A phenylalanine on a loop beside a short helix was the most distinctive residue of the site on the target, vertebrate phytanoyl-CoA dioxygenase domain-containing protein 1. Nearby lay a strand and a tryptophan- and proline-rich tail, all approached by a 64-residue minibinder. Every structure and binding outcome described here came from prediction, and none was measured.

Target sequence: ALHALDPVFRDVTFSTKVKEVARKAGLQEPVVVQSMYIFKQPGIGGEVTPHQDASFLHTEPLGRVLGFWVALEDADLDNGCLWFLPGSHREGVSRRLVRRPDGEFPRTGFEGSEPPYPDEGFVAVPVKQGNQVLIHGEVVHRSSANRSPRSRHAYTFHLMEARGSQWSTRNWCDAGSTPPPPTDLAS

Starting binder: MDFEILEIVFEKFLELAKEFVKKHNWKNFVLHIFFNPKTKRASMYVYDFDTGEEYMDEGDLKEV

Co-folded model of the target and the binder:
Amino acid sequence: ALHALDPVFRDVTFSTKVKEVARKAGLQEPVVVQSMYIFKQPGIGGEVTPHQDASFLHTEPLGRVLGFWVALEDADLDNGCLWFLPGSHREGVSRRLVRRPDGEFPRTGFEGSEPPYPDEGFVAVPVKQGNQVLIHGEVVHRSSANRSPRSRHAYTFHLMEARGSQWSTRNWCDAGSTPPPPTDLAS
Amino acid sequence: MDFEILEIVFEKFLELAKEFVKKHNWKNFVLHIFFNPKTKRASMYVYDFDTGEEYMDEGDLKEV
Repeated sequence: ALHALDPVFRDVTFSTKVKEVARKAGLQEPVVVQSMYIFKQPGIGGEVTPHQDASFLHTEPLGRVLGFWVALEDADLDNGCLWFLPGSHREGVSRRLVRRPDGEFPRTGFEGSEPPYPDEGFVAVPVKQGNQVLIHGEVVHRSSANRSPRSRHAYTFHLMEARGSQWSTRNWCDAGSTPPPPTDLAS
Repeated sequence: MDFEILEIVFEKFLELAKEFVKKHNWKNFVLHIFFNPKTKRASMYVYDFDTGEEYMDEGDLKEV
């Protein structure tokens, strides 16, 4: 089950190639803040609706988060590939998932609201097994439901620029009281 | 914090998660490893879709 994950985790996430890509993208001091193994079940794997990763992985200033999405199996139109809204990163984030004050429930909630994202603007990005897609922290993207008989496994991780950047104190996670990761982030 | 230290932390959590998944024979799950760059603590979360069971752990860098 996890056998396919070990090589990607060990050989990619912390590789010199990832450091070089990060440098070319303008990150001077990248830090891995998250990795996630994502399983989209055959036939019933749900849609991940349009979102921006920086709504969850929020920094001050914006523009400091870069995602890597690696296909562990072919991802195509039938089994839930990614779709992107080109140019959508230019407007910042529309909403933020924030930790609520102690004692409030649910423990997290959104500040802000999403504008409508017309379907016609999204572009599908099928990915062959072993290849990856870079995801700007503020680009709007989604993944379709998996209604096919094939699974769709993916591995994703995110870098944050540590130089001159502040991880938001209101982000959903906090050591010792972290709620389960938001499913909206699991494209 | 540099990549070498983070790699050690993430690898420790990955190995713990793998041991747990293997022990319980979970096959369809999500695995999330997170590092909070402000508090310098790391966490790991696994959720099995077939059983609905979950496992979480966290700690600081010296504990990993």

That phenylalanine, target F14, initially met the binder's first helix, while the binder's first strand paired with target V33, S35 and Y37. Each round tested swaps on the baseline, the best design up to that point.

## Round 1: F10Q, L31I, H32N, K38E

With F10Q, L31I, H32N and K38E together, the binder's predicted hold on the target was stronger. In the helix, Q10 traded much of the phenylalanine's nonpolar contact for hydrogen bonds to target S35 and Y37. In the strand, I31 added packing against target Y37, while N32 kept its bond to target Q34 but left W172 and P181. Loop residue E38 retained target W167 and lost T169. The binder also moved, and no single swap could be credited. All four entered the baseline.

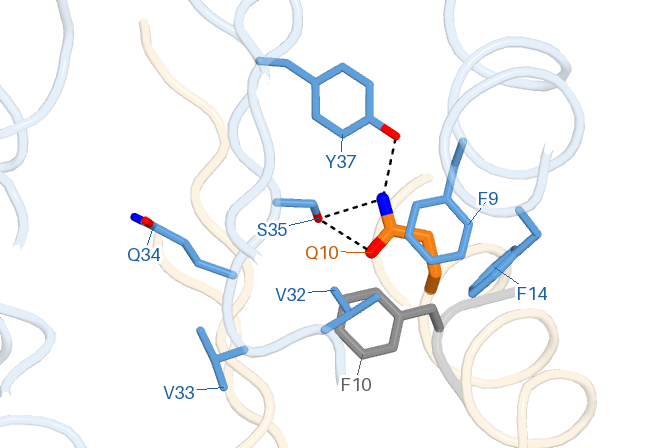
F10Q near target F9, F14, S35 and Y37, with the old side chain gray, the new one orange and target residues blue. These views use one predicted model apiece and draw its polar contacts as dashes; the text goes by what most predictions agree on, which may be fewer bonds.

## Round 2: E15I, N28D, I31M, N32D

For E15I, N28D, I31M and N32D combined, the modelled consequence was much worse binding. I15 removed a charge near target D6, but loop residue D28 lost target Q41 and I44. M31 and D32 largely preserved their predecessors' contacts, although the binder sat differently. Responsibility could not be assigned, and the set was discarded.

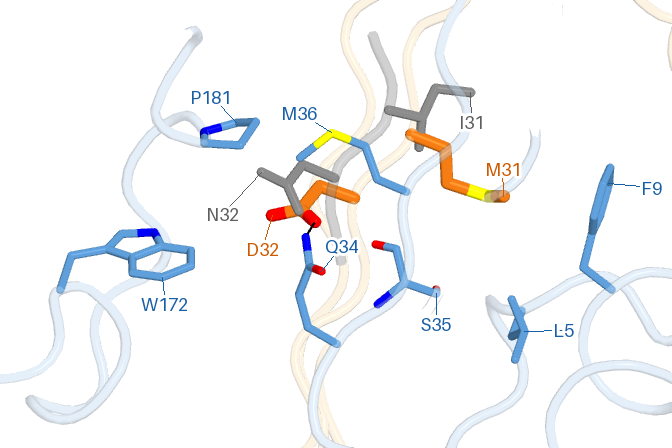
I31M and N32D near target L5, F9, Q34 and M36.

## Round 3: E7W

In the E7W variant, the computed bond with the target was weaker than in the baseline. This helix position exchanged target R10 for F14, and binder V21 lost target L2. Glutamate, which was kept, may have better suited the positively charged arginine.

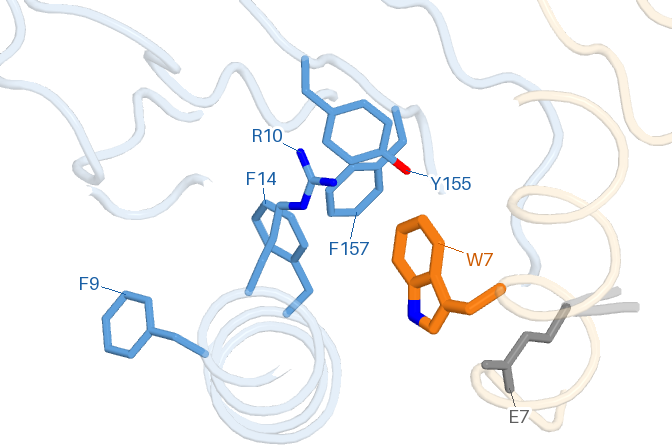
E7W near target R10 and F14.

## Round 4: L14I

The L14I variant showed essentially unchanged predicted binding. In the binder's helix, isoleucine still met target L5 but no longer Y37, a loss that apparently mattered little. Leucine stayed.

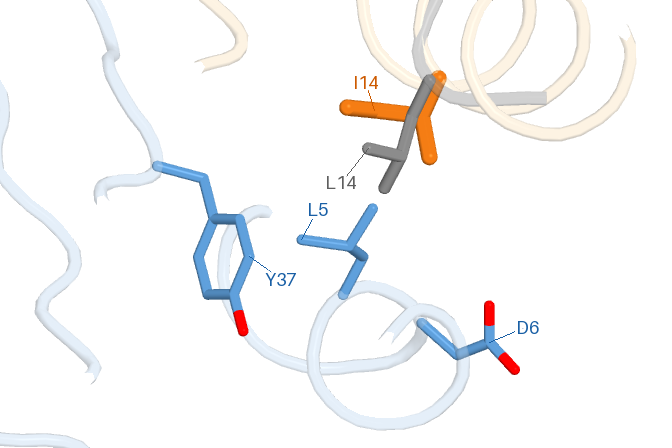
L14I near target L5, D6 and Y37.

## Round 5: L6Q

With L6Q, the binder's modelled hold was far stronger. Glutamine preserved this helix position's contact with target F14, reached V32 and hydrogen-bonded to its backbone, which leucine's side chain could not do. Binder F3 gained target P30 and V31, although binder Q10 lost its bond to target Y37. The amide probably helped fix the helix against the target's strand, and Q6 joined the baseline.

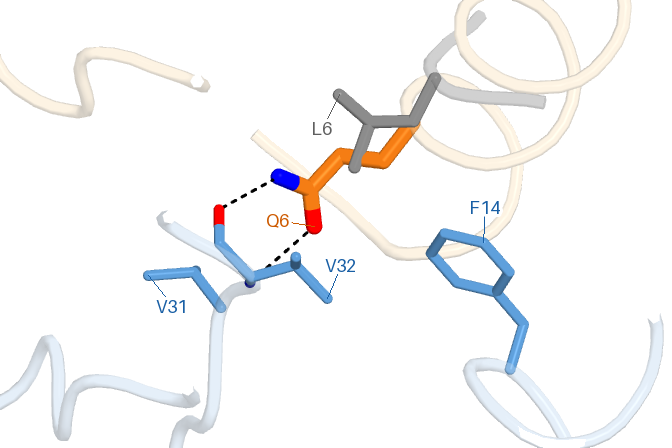
L6Q near target F14, V31 and V32.

## Round 6: N36K

The predicted consequence of N36K was worse binding. Asparagine, in the binder's first strand, had hydrogen-bonded to target D174; lysine lay against that residue and bonded to the C173 backbone instead. Despite the opposite charges, no salt bridge appeared. The shorter amide seemed the better fit and was retained.

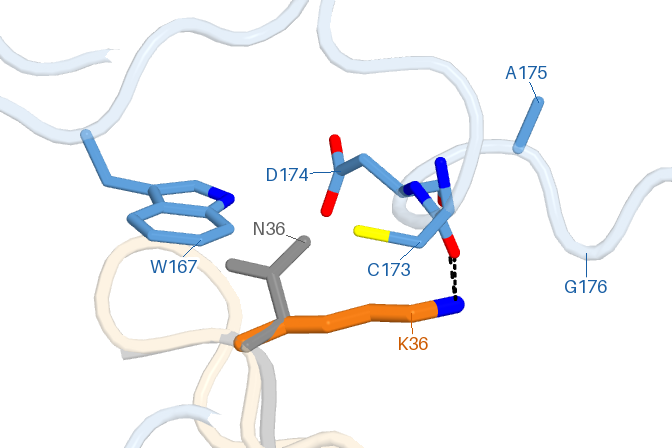
N36K near target C173 and D174.

## Round 7: I31Q

In the I31Q variant, the computed bond was far weaker than in the baseline. Backbone pairing with target Y37 survived, but side-chain packing against L5 and Y37 vanished. The binder shifted, its F3 leaving target F14, K19 and P30 and its D2 reaching G87, H89 and H136. A polar group probably suited this greasy patch poorly, and isoleucine remained.

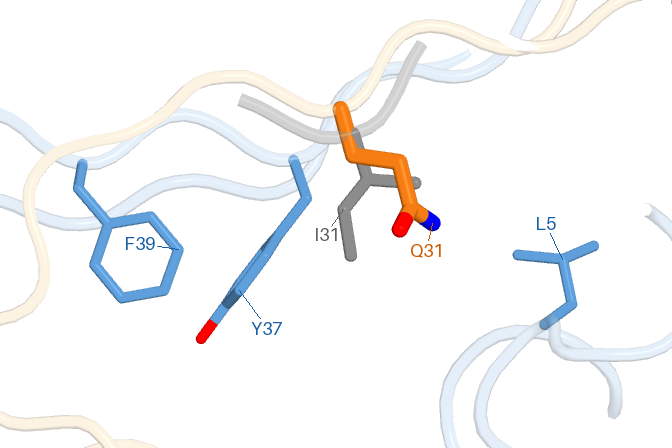
I31Q near target L5, Y37 and F39.

## Round 8: Y45H

The Y45H variant showed about the same modelled binding. On the binder's second strand, histidine still rested against target P179 but lacked tyrosine's hydrogen bond to the S177 backbone. That bond appeared dispensable, though the baseline kept tyrosine.

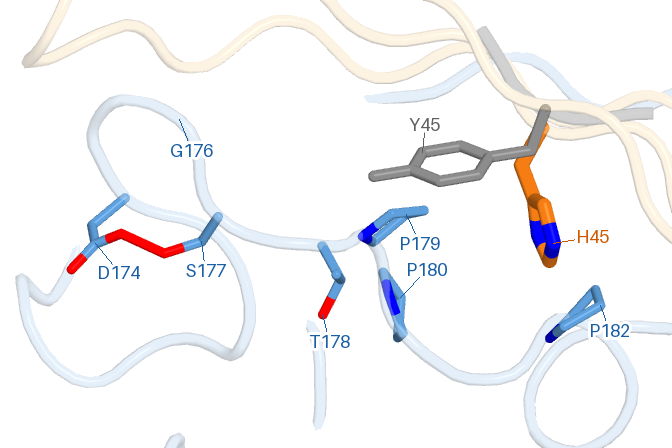
Y45H near target S177 and P179.

## Round 9: L14I

When L14I was tested on the baseline now carrying Q6, the predicted hold was again about the same. Both side chains touched target R10 and Y37, consistent with their equal size and nonpolar character. The swap was not adopted.

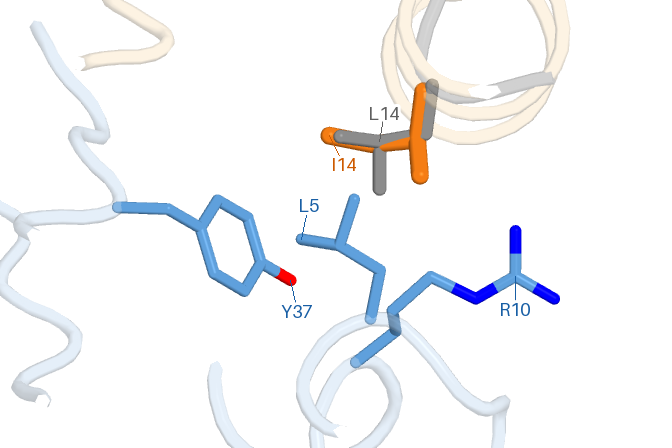
L14I near target L5, R10 and Y37.

## Round 10: S43K

For S43K, the computed consequence was improved binding. Serine, on the second strand, had made no lasting contact, whereas lysine hydrogen-bonded to target T178, presumably because it was long enough to reach the tail. Binder F3 also gained target L159, and binder Q10 bonded to the target F9 backbone, while binder K27 lost a bond to target Q41. K43 was carried forward.

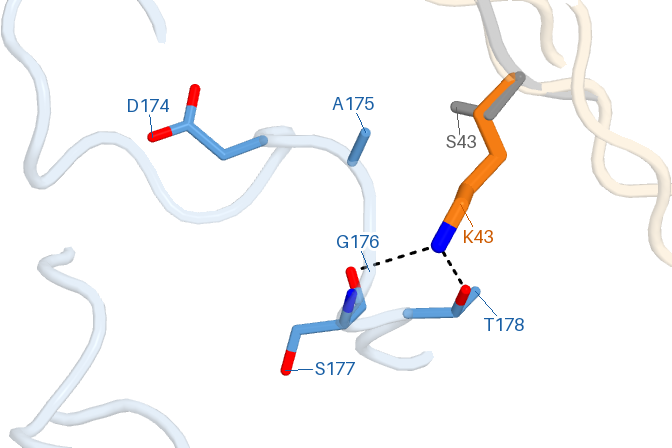
S43K near target D174, S177 and T178.

## Round 11: F3I

In the F3I variant, the predicted bond was weaker than in the baseline. Near the start of the helix, phenylalanine had nestled among target F14, K19, P30, V31, V32 and L159; isoleucine reached only F14. The smaller side chain probably underfilled this largely hydrophobic pocket, and F3 was kept.

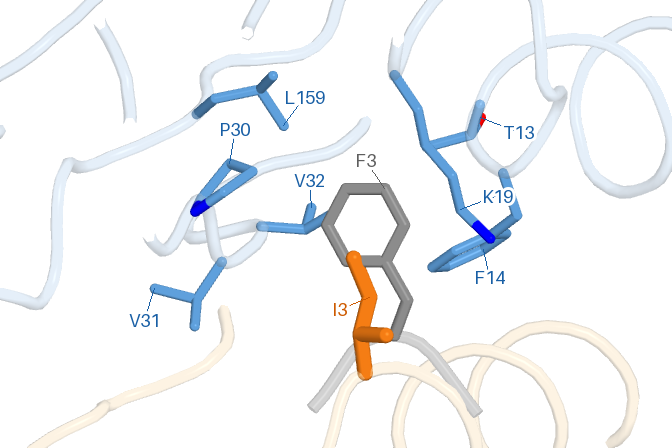
F3I near target F14, K19, P30, V32 and L159.

## Round 12: F35W

The F35W variant showed greatly reduced modelled binding. Tryptophan preserved this strand position's contacts with target V32 and V33, adding Q34 and a hydrogen bond to S35. However, the binder moved, and its Q10 and L14 lost their links to the target F9 backbone and L5, respectively. The larger ring may have displaced the helix, and the swap was rejected.

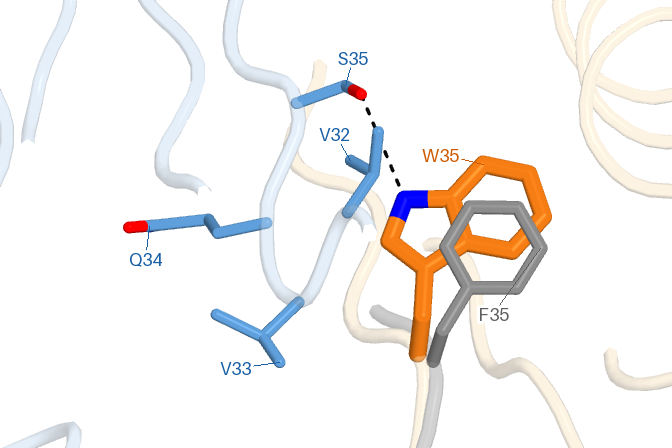
F35W near target V32, V33, Q34 and S35.

## Round 13: F3Y, L14H, K27M, F34L

With F3Y, L14H, K27M and F34L together, the computed hold was far weaker. Y3 lost the pocket entirely, and H14 left the target's helix for Y37 and F39. Loop residue M27 merely grazed target Q41, while strand residue L34 still met target Q34, W172 and C173. The repositioned binder also lost its Q6 bond to target V32. No swap could be blamed alone, and none was kept.

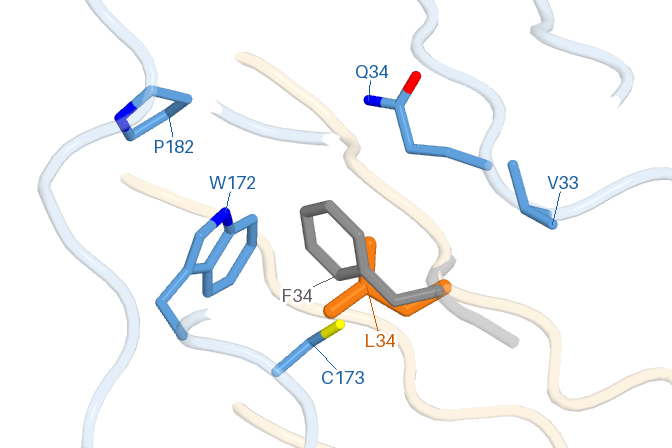
F34L near target Q34, W172 and C173.

## Round 14: L14V

The predicted consequence of L14V was much worse binding. Leucine had lain along target L5, D6, F9 and R10; valine ended up beside L72 and Q129 as the binder relocated and its F3 left the pocket. Since isoleucine had been tolerated, valine was possibly just too small. Leucine was retained.

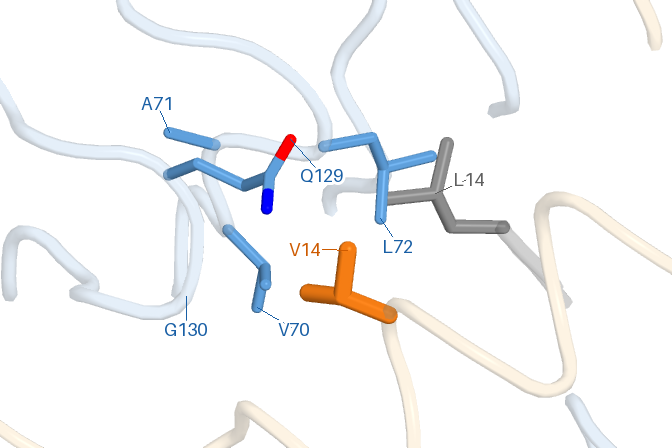
L14V near target L72 and Q129, with the old binder superimposed on the new pose.

## Round 15: F3Q

In the F3Q variant, the modelled bond was far weaker than in the baseline. Glutamine kept none of the ring's contacts, and the binder shifted, its Y47, F49 and M56 meeting the target's tail. Losing hydrophobicity as well as bulk plausibly explained why it fared worse than isoleucine. The baseline stood.

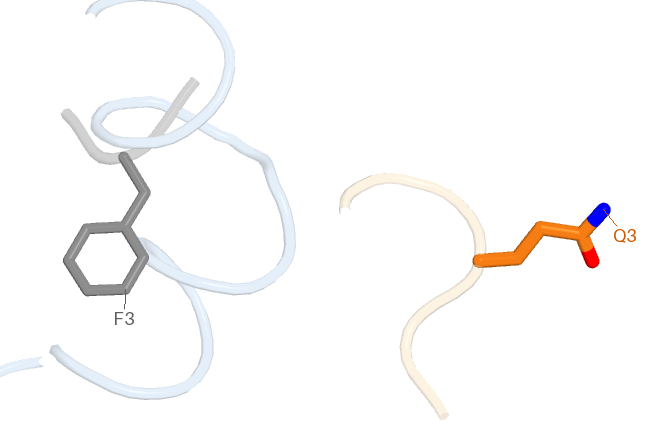
F3Q with the old binder superimposed on the new pose and no target residue close enough to draw.

## Round 16: I31W

The I31W variant showed sharply reduced predicted binding. Tryptophan kept the contact with target F9 and the pairing with Y37, and added packing against M36 and Y37, yet the binder shifted and its F3 left the pocket. With the glutamine result, this suggested a position needing a compact nonpolar side chain. I31 stayed.

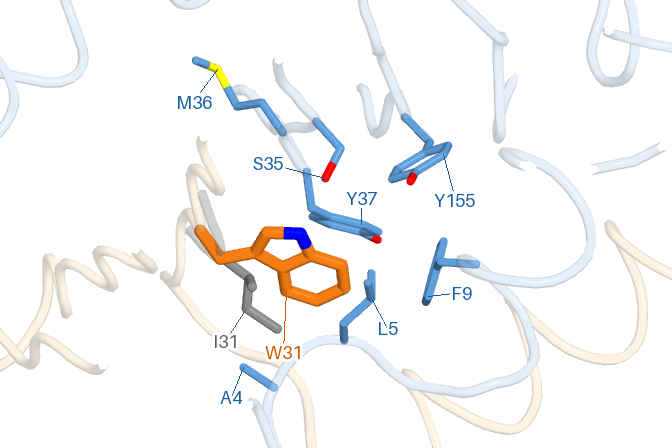
I31W near target F9, M36 and Y37.

## Round 17: K18S

With K18S, the computed hold was far weaker. Lysine, in the binder's helix, had formed a salt bridge with target D6, whereas serine only brushed L2 and L5. Binder L14 lost target D6 as well. The charge pair probably secured this part of the helix, and lysine was kept.

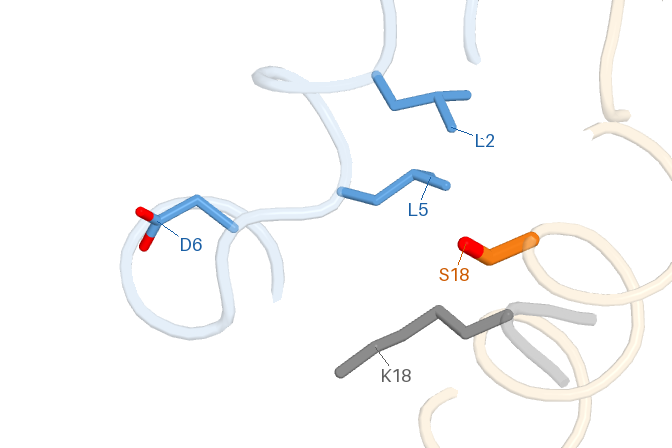
K18S near target L2, L5 and D6.

## What the predictions favored

The best design overall came from round 10 and carried L6Q, F10Q, L31I, H32N, K38E and S43K. It was predicted to bind far better than the starting binder, with a confidently modelled interface.

Final binder: MDFEIQEIVQEKFLELAKEFVKKHNWKNFVINIFFNPETKRAKMYVYDFDTGEEYMDEGDLKEV

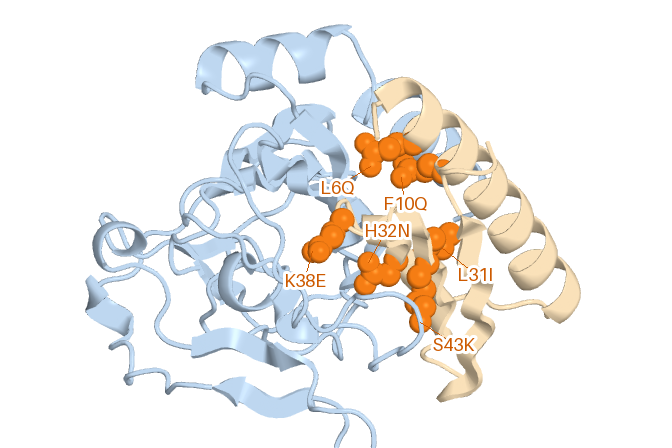
The whole final complex, with the target pale blue, the binder pale orange and side chains differing from the start as orange spheres.

Along the binder's helix, the predictions favored phenylalanine at position 3 in the pocket by target F14, glutamine at 6 bonding to the target V32 backbone, leucine or isoleucine at 14, and lysine at 18 opposite target D6. Along its first strand, they favored backbone pairing with target V33, S35 and Y37, with isoleucine at binder position 31 and phenylalanine at 35. Facing the tail, binder N36 suited target D174, binder K43 reached target T178, and position 45 accepted tyrosine or histidine. Binder Q10 and N32 supplied further hydrogen bonds, but their benefit was never isolated.

The predictions disfavored smaller side chains at binder positions 3, 14 and 18, glutamine at 3 or 31, lysine at 36, and tryptophan at 7, 31 or 35, even where the larger ring added local contacts.